Researcher: The target is the PTS sugar transporter subunit IIB from Fusobacteriales: MKILAICASGVGTSMIMKKNIKELVEKLGIEVEEVKSSGLEESKKIIDKFDLVFCSEKLAKELEANPKIKVLKNLLDVNELKNYLQEL

The starting antibody Fv, numbered sequentially along each chain, is: VH: QVQLVQSGAEVKKPGASVKVSCKASGYTFTKYSINWVRQAPGQGLEWMGNIIIILNIPNYNEKFKNRVTMTRDTSTSTVYMELSSLRSEDTAVYYCARNQRRPLAYWGQGTLVTVSS VL: DIVMTQSPDSLAVSLGERATINCKSSQSFRYLKDSDELLTWYQQKPGQPPKLLIYWVSTRASGVPDRFSGSGSGTDFTLTISSLQAEDVAVYYCQNRYKNRATFGGGTKVEIK

Co-folded model of the target and the binder:
């Protein structure tokens, strides 16, 4: 399973999201092949290579609708991430 | 309120296939994964695999990987487990179970599959 | 591959006495160093599906009596029934998760002495 974290610029927030996702999947016993952070422009080129995607509501509107895209209200909220990941 | 209702008992011959259904109700079907666990008569519980419903991604126990297929139909809120090339040791009760925060919190009633010549 | 070993295989305990069931994993979960929280206990009565009893090592599921408690860490875990009741006659299974796999212990049958 490959996970993509998207923020507007691809630096800062999405890198923190990537770190939080990596820590959570390890704690939750989820095997993940790759966790990647990117900006919106890069994501449009690579999103088809990923099984699960996290981004904001604003950015999700810029993407083709897909159930693999999980919208977070607060991109840095570890509990929001845990609520999605713990059901995998 | 959460219910998992499985299809009825099956009798099969060696070499055949069986497809067991698990219809979910009382919750948002795509939010949770469905696991399959079997139990041979007088034996313990054996995990066969799961399916991540929203992603349509199955994860199989290596023991069954070449013989098991797990699928889902979101329009009917139903999961299917198909086991092929049946042997007598595949005689078991087959359960579907829904996770909640990793543990298997809700279980179907079980489906007896008997493999006999 | 992870093996979950339960002991004893069967246990006879007088009503009102303590029952202790042990569960051991063949190795510590290196991906889940803090994930001994995933250790789960199920109760199964004859002719019924398993019932979630204890999850995340020590958290009782809704409706589970206070006499059931779970403990442990690392590779060694324990389910304790502080005062055995007639309705506690069942088979108990531990379970853990590792690399998307769920692994059950072999079960412990609890009976009244």
């Amino acid at each position: 399973m490959k996970i993509l974290a998207i923020c507007a610029s691809g630096v800062g927030t999405s890198m923190i999201m990537k770190k939080n996702i990596k820590e959570l999947v390890e704690k939750l016993g989820i095997e993940v092949e790759e966790v990647k952070s990117s900006g919106l422009e890069e994501s449009k080129k690579i999103i088809d290579k990923f099984d699960l995607v996290f981004c904001s509501e604003k950015l999700a509107k810029e993407l083709e609708a897909n159930p693999k895209i999980k919208v977070l209200k607060n991109l840095l909220d570890v509990n929001e991430l845990k609520n999605y990941l713990q059901e995998l | 309120q959460v219910q998992l209702v499985q299809s009825g008992a099956e009798v099969k011959k060696p070499g055949a296939s069986v497809k067991v259904s698990c219809k979910a109700s009382g919750y948002t079907f795509t939010k949770y994964s469905i696991n399959w666990v079997r139990q041979a008569p007088g034996q313990g519980l054996e995990w066969m695999g799961n399916i991540i419903i929203i992603l349509n991604i199955p994860n199989y126990n290596e023991k069954f990987k070449n013989r098991v297929t797990m699928t889902r139909d979101t329009s009917t809120s139903t999961v299917y487990m198909e086991l092929s090339s049946l042997r007598s040791e595949d005689t078991a009760v087959y359960y579907c179970a829904r996770n909640q925060r990793r543990p298997l919190a809700y279980w179907g009633q079980g489906t007896l599959v008997t493999v006999s010549s | 591959d992870i093996v979950m070993t339960q002991s004893p295989d069967s246990l006879a305990v007088s009503l009102g006495e303590r029952a202790t069931i042990n569960c051991k994993s063949s190795q510590s979960f290196r991906y889940l160093k803090d994930s001994d929280e995933l250790l789960t206990w199920y109760q199964q009565k004859p002719g019924q599906p398993p019932k979630l009893l204890i999850y995340w090592v020590s958290t009782r599921a809704s409706g589970v009596p206070d006499r059931f408690s779970g403990s442990g860490s690392g590779t060694d875990f324990t389910l304790t029934i502080s005062s055995l009741q007639a309705e506690d006659v069942a088979v108990y299974y531990c379970q853990n998760r590792y690399k998307n796999r769920a692994t059950f212990g072999g079960g412990t049958k609890v009976e009244i002495k």

Modeller: All structures and binding effects here are computed, not measured.

Researcher: What does VH isoleucine 54 to glutamine do?

Modeller: It is predicted to improve binding and becomes the baseline. In CDR-H2, isoleucine rests against target Pro67, whereas glutamine hydrogen-bonds to target Lys70. This spot probably suits a polar tip, which can form bonds that a hydrocarbon cannot.

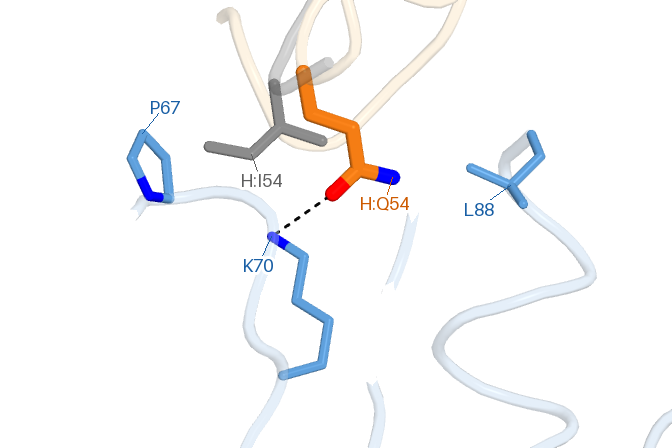
VH isoleucine 54 to glutamine near target Pro67 and Lys70, with the old side chain gray, the new one orange and target residues blue. In every panel, a dashed line is a polar contact in that particular model; the text counts only contacts that most of the models share.

Researcher: Next come VH isoleucine 57 to tyrosine and VL aspartate 34 to threonine.

Modeller: The pair scores above the baseline and replaces it. Tyrosine keeps isoleucine's packing against target Met1 and Asp51 and adds a hydrogen bond to the Met1 backbone. In CDR-L1, aspartate only grazes target Lys27, while threonine lies against Glu26 and Lys27 and bonds to the Glu26 backbone. Either mutation could be responsible.

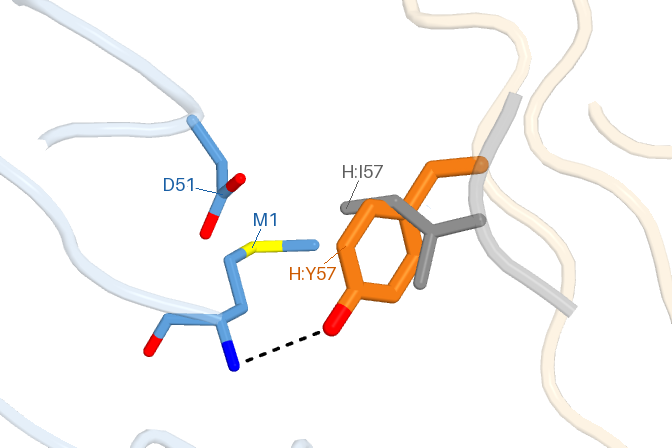
VH isoleucine 57 to tyrosine, with target Met1 and Asp51.

Researcher: What about VL threonine 34 to isoleucine with VL leucine 38 to isoleucine?

Modeller: Predicted binding is essentially unchanged, so the baseline stays. Lacking a hydroxyl, Ile34 gives up the bond to target Glu26. Ile38 meets target Leu28 as leucine does, and VL Ser35 gains contact with target Lys27. Either the lost bond matters little or something offsets it.

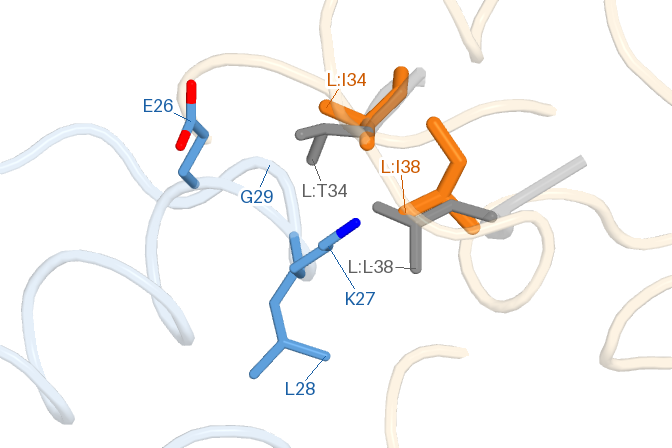
VL threonine 34 to isoleucine and leucine 38 to isoleucine, with target Glu26, Lys27 and Leu28.

Researcher: And VH tyrosine 57 to glutamine plus VH arginine 102 to tyrosine?

Modeller: They score far below the baseline, with no reliable placement on the target. Besides Tyr57's contacts, they remove the CDR-H3 arginine that bonds to the backbones of target Leu28 and Leu88. Tyrosine is unlikely to reproduce that bridge, though the blame cannot be divided.

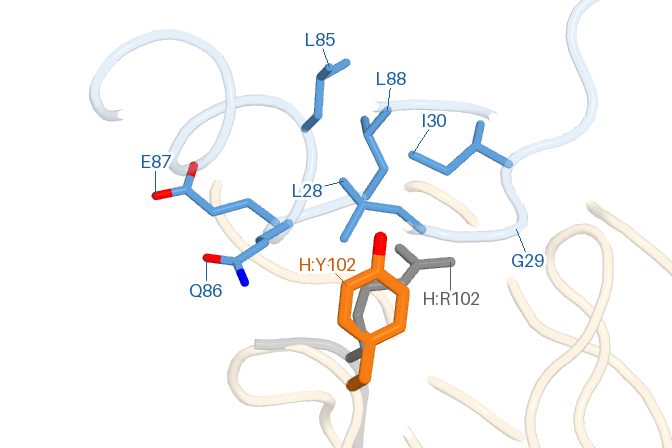
VH arginine 102 to tyrosine, with target Leu28, Ile30, Gln86 and Leu88.

Researcher: How do VH tyrosine 32 to arginine and VL lysine 99 to arginine fare?

Modeller: They are expected to hurt binding badly. Arg32, in CDR-H1, adds a salt bridge to target Glu87, which tyrosine simply packs against. Arg99, in CDR-L3, retains contact with target Glu31 and gains a backbone bond to Gly29. However, VH Asn99 loses its hold on Glu87, which may outweigh those gains.

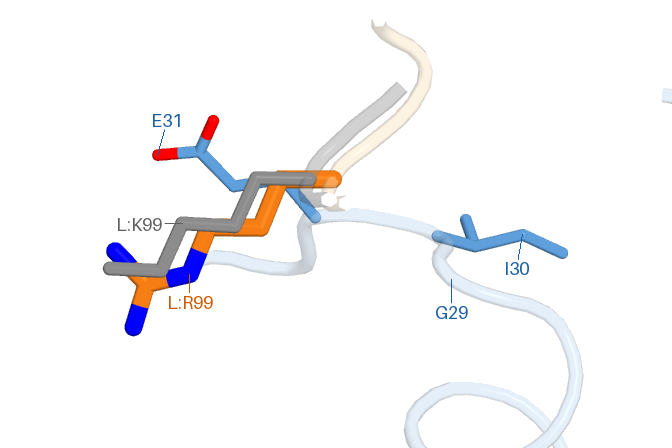
VL lysine 99 to arginine, with target Gly29, Ile30 and Glu31.

Researcher: Suppose we take VH tyrosine 32 to glutamine and VL glutamate 37 to aspartate.

Modeller: That is predicted to impair binding severely, and the complex becomes uncertain. Glu37 only brushes target Lys27 in the baseline, so I suspect the loss of the ring against target Glu87, but this round cannot separate them.

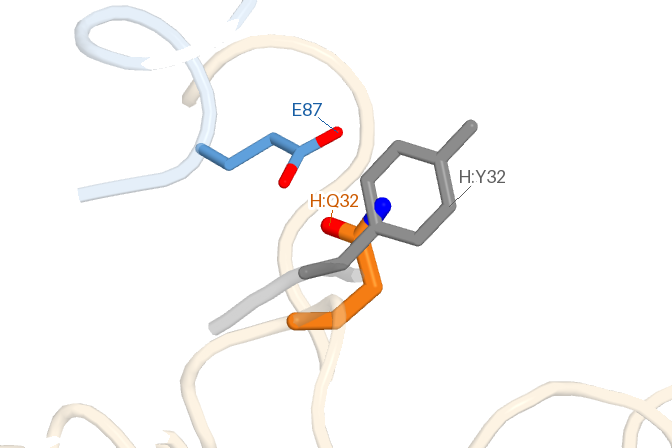
VH tyrosine 32 to glutamine, with target Glu87.

Researcher: What about VH tyrosine 32 to methionine alone?

Modeller: It scores well below the baseline. Methionine still lies against target Glu87, but VH Asn99 again lets go of that residue and bonds to the target Leu88 backbone instead. Tyrosine's rigid ring may hold Glu87 in place for Asn99 in a way flexible side chains do not.

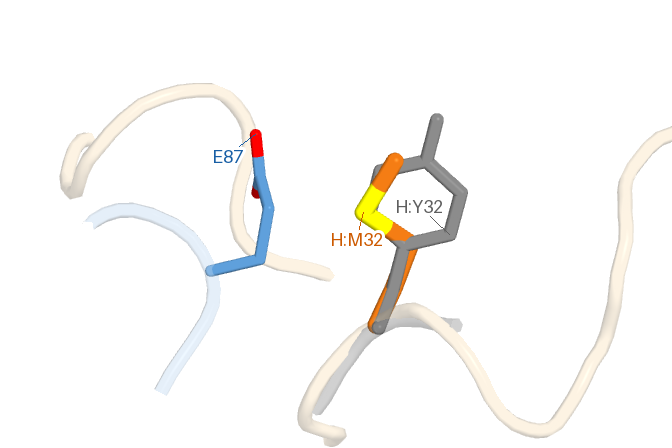
VH tyrosine 32 to methionine, beside target Glu87.

Researcher: Next are VH isoleucine 52 to glycine and VH leucine 55 to alanine.

Modeller: Predicted binding falls sharply, and no dependable structure emerges. In the baseline, Ile52 covers target Leu88, and Leu55 sits against target Leu52 and Lys68. Trimming both probably strips away hydrophobic packing in CDR-H2, although their separate costs are unknown.

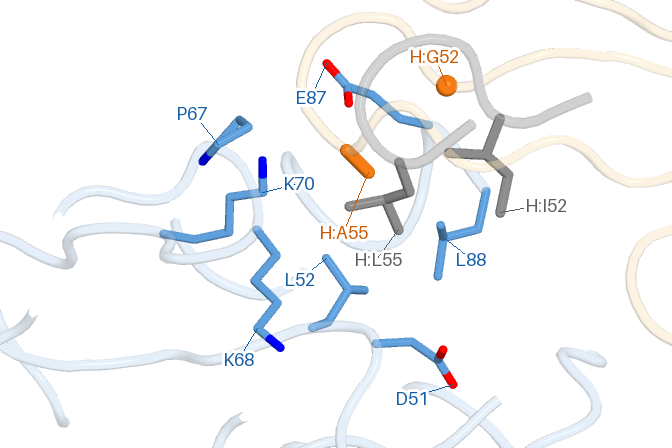
VH leucine 55 to alanine and isoleucine 52 to glycine, with target Leu52, Lys68 and Leu88.

Researcher: And VH serine 33 to valine with VL tryptophan 56 to glycine?

Modeller: These are expected to hurt greatly, leaving the binder's position unresolved. Ser33 only skims target Glu87 and Leu88, and Trp56, in CDR-L2, has no consistent target contact, so contacts explain little. Valine might crowd the site, or losing tryptophan might unsettle neighbouring loops.

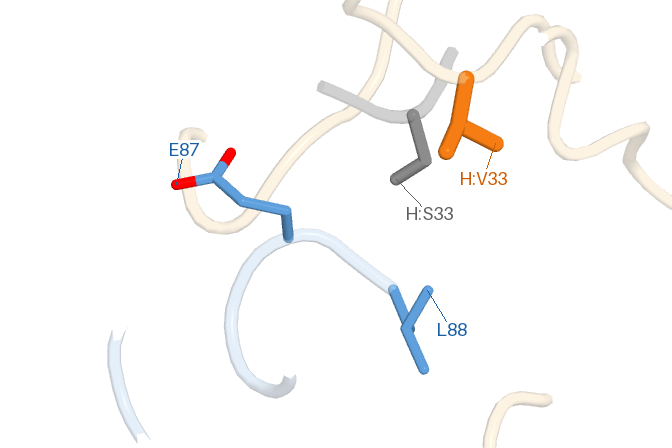
VH serine 33 to valine, with target Glu87 and Leu88.

Researcher: What happens with VH serine 33 to tyrosine and VH leucine 55 to tryptophan?

Modeller: The design scores far below the baseline and has no trustworthy docked structure. Large rings replace a serine near the target's C-terminus and a leucine against target Leu52 and Lys68. Crowding at either site is plausible.

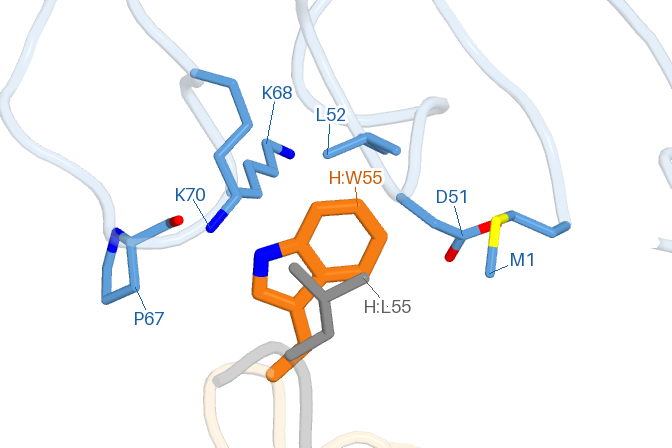
VH leucine 55 to tryptophan, overlaid on the earlier pose, with target Leu52 and Lys68.

Researcher: How about VH proline 103 to serine and VL lysine 33 to aspartate?

Modeller: Together they are predicted to improve binding greatly, and they become the baseline. Neither position touches the target steadily, before or after. Elsewhere, VH Asn99 gains a bond to the target Gln86 backbone while losing packing on Glu87, VH Arg102 bonds to the target Gly29 backbone, and VL Trp56 meets target Lys82. Removing proline may let CDR-H3 settle better, or the charge reversal may suit the target's lysines; neither is tested alone.

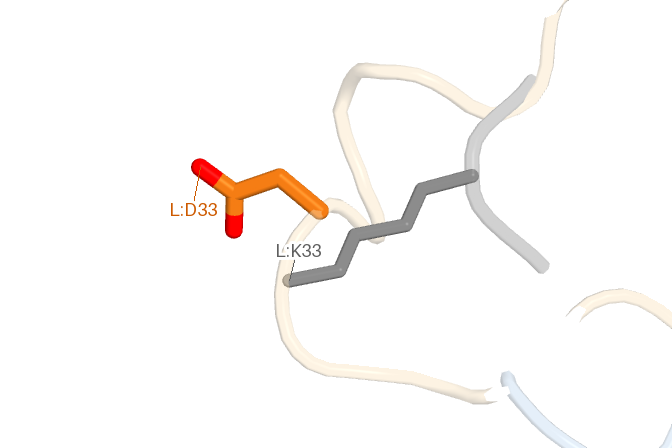
VL lysine 33 to aspartate, with the old binder overlaid on the new pose and no target residue close enough to draw.

Researcher: What does VH arginine 102 to serine do?

Modeller: It is expected to hurt binding heavily. Serine keeps the main-chain bond to target Gln86 but loses the bonds to the Leu28, Gly29 and Leu88 backbones, along with packing on Leu28, Ile30 and Gln86. It seems too short to bridge these two stretches of the target, and new bonds elsewhere do not compensate.

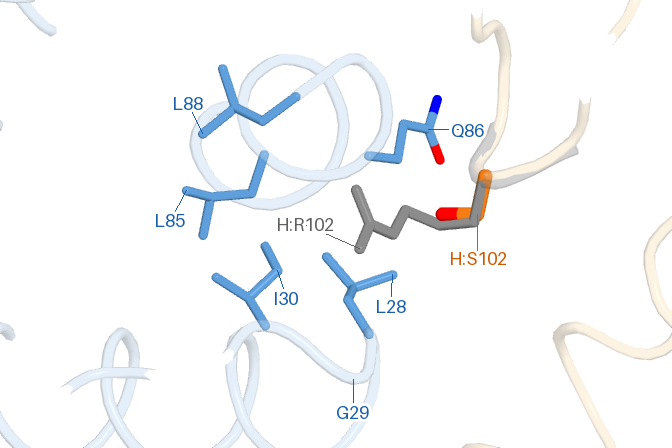
VH arginine 102 to serine, with target Leu28, Gly29, Gln86 and Leu88.

Researcher: And VH asparagine 99 to aspartate?

Modeller: That scores far below the baseline, with no credible complex. In CDR-H3, asparagine bonds to target Glu87 and to the Gln86 and Glu87 backbones. Aspartate has a similar shape but cannot donate side-chain hydrogen bonds, and its negative charge probably repels Glu87.

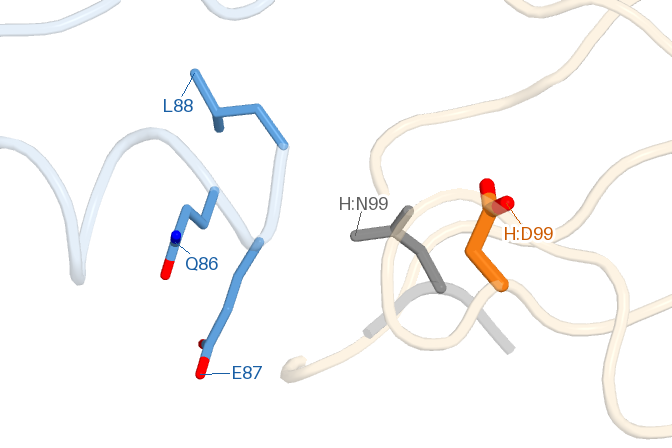
VH asparagine 99 to aspartate, with target Gln86, Glu87 and Leu88.

Researcher: What about VH arginine 102 to lysine?

Modeller: It is predicted to impair binding strongly. Lysine keeps the bonds to target Gln86 and Leu88, but loses those to the Leu28 and Gly29 backbones and the contact with Ile30. VH Asn99 also loses a bond to target Glu87. Positive charge seems insufficient without arginine's broad guanidinium group, which can donate bonds in several directions.

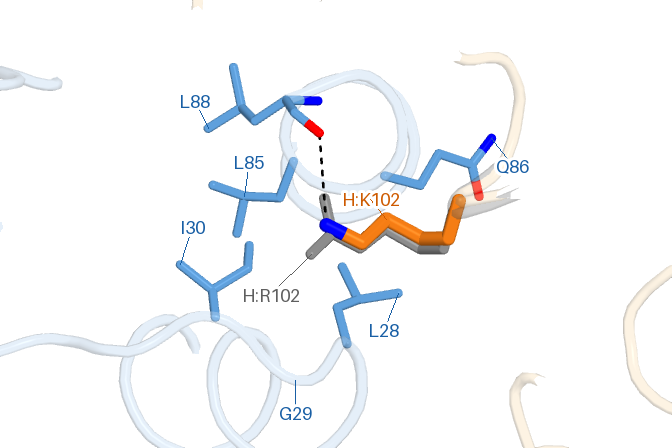
VH arginine 102 to lysine, with target Leu28, Gly29, Ile30 and Leu88.

Researcher: Now take VH asparagine 99 to tyrosine with VL leucine 38 to glutamine.

Modeller: A large drop in binding is predicted. Tyr99 leans on target Glu87 without asparagine's hydrogen bonds, and VH Tyr32 and Ser33 lose their contacts with that residue. Polar Gln38 hardly reaches target Leu28, which leucine packs against. Both mutations may contribute.

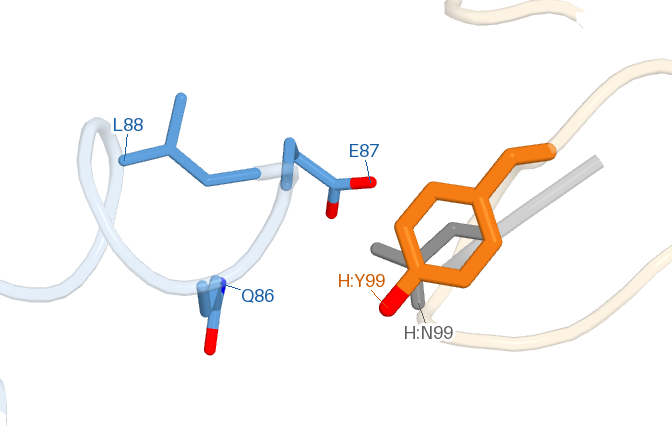
VH asparagine 99 to tyrosine, with target Gln86, Glu87 and Leu88.

Researcher: And VH tyrosine 57 to leucine with VL lysine 99 to arginine?

Modeller: The pair scores below the baseline. Leucine still touches target Met1 but loses the backbone bond and the Asp51 contact. Arg99 meets target Glu31 as lysine does, while VH Arg102 loses its bond to target Gly29. The missing tyrosine is a plausible cause, but VL Arg99 appears only in designs that score lower, so it remains suspect too.

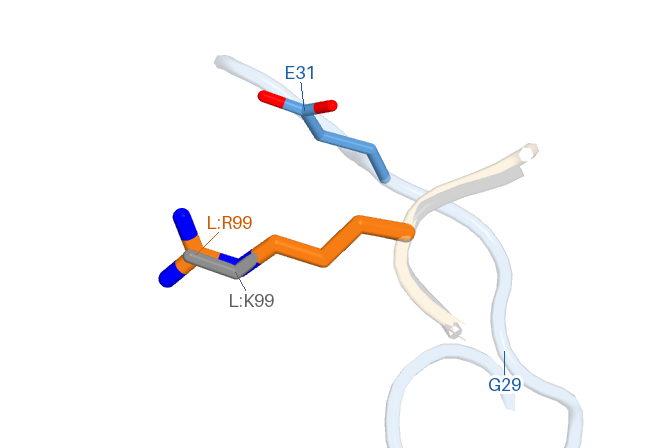
VL lysine 99 to arginine, with target Gly29 and Glu31.

Researcher: What about VL serine 35 to leucine and VL arginine 97 to glycine?

Modeller: They are expected to hurt considerably. Position 35 has no steady target contact either way, and glycine loses only arginine's faint touch on target Gly29. Yet VH Ser33, Gln54 and Asn99 lose bonds to the target backbone, which suggests an indirect shift in the loops.

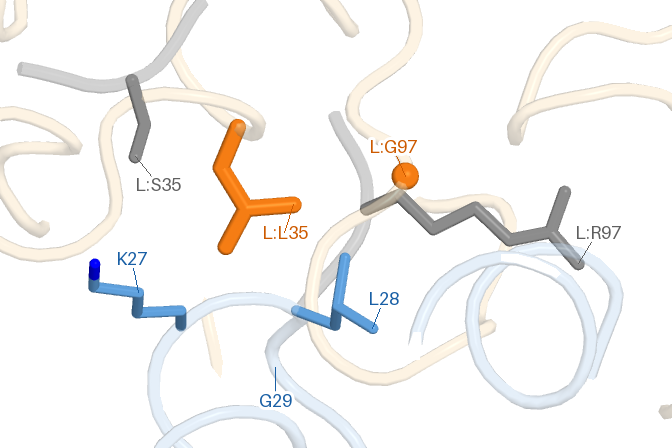
VL serine 35 to leucine and arginine 97 to glycine, with the old binder overlaid on the new pose near target Lys27, Leu28 and Gly29.

Researcher: Which design comes out best?

Modeller: The baseline from round 11 scores far above the start and has a confidently predicted interface. It carries VH Gln54, Tyr57 and Ser103, and VL Asp33 and Thr34.

Its sequence is: VH: QVQLVQSGAEVKKPGASVKVSCKASGYTFTKYSINWVRQAPGQGLEWMGNIIIQLNYPNYNEKFKNRVTMTRDTSTSTVYMELSSLRSEDTAVYYCARNQRRSLAYWGQGTLVTVSS VL: DIVMTQSPDSLAVSLGERATINCKSSQSFRYLDTSDELLTWYQQKPGQPPKLLIYWVSTRASGVPDRFSGSGSGTDFTLTISSLQAEDVAVYYCQNRYKNRATFGGGTKVEIK

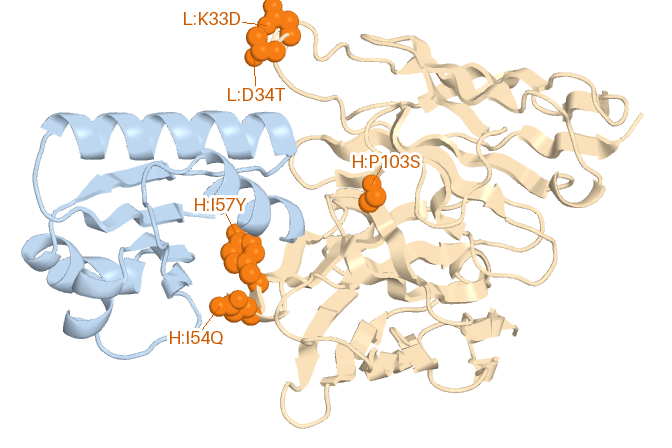
The final complex, with the target pale blue, the binder pale orange and side chains that differ from the start as orange spheres.

Researcher: What does this target want from a binder?

Modeller: The predictions favor a grip on its C-terminal Gln86 to Leu88 and on Leu28 to Glu31, largely through backbone hydrogen bonds. That calls for arginine at VH 102 to bridge both stretches, a neutral amide at VH 99, and tyrosine at VH 32 against target Glu87.

Around that core, they favor polar glutamine at VH 54. Paired mutations point less firmly to tyrosine at VH 57, medium-sized hydrophobic residues at VH 52, VH 55 and VL 38, and serine at VH 33. VH Ser103 and VL Asp33 are best kept together, since their predicted benefit is indirect and unseparated.

They argue against negative charge at VH 99, serine or even lysine at VH 102, and trading the VH 32 ring for a flexible side chain. Residues with little target contact are not automatically safe to change, because they may position the loops that do the gripping.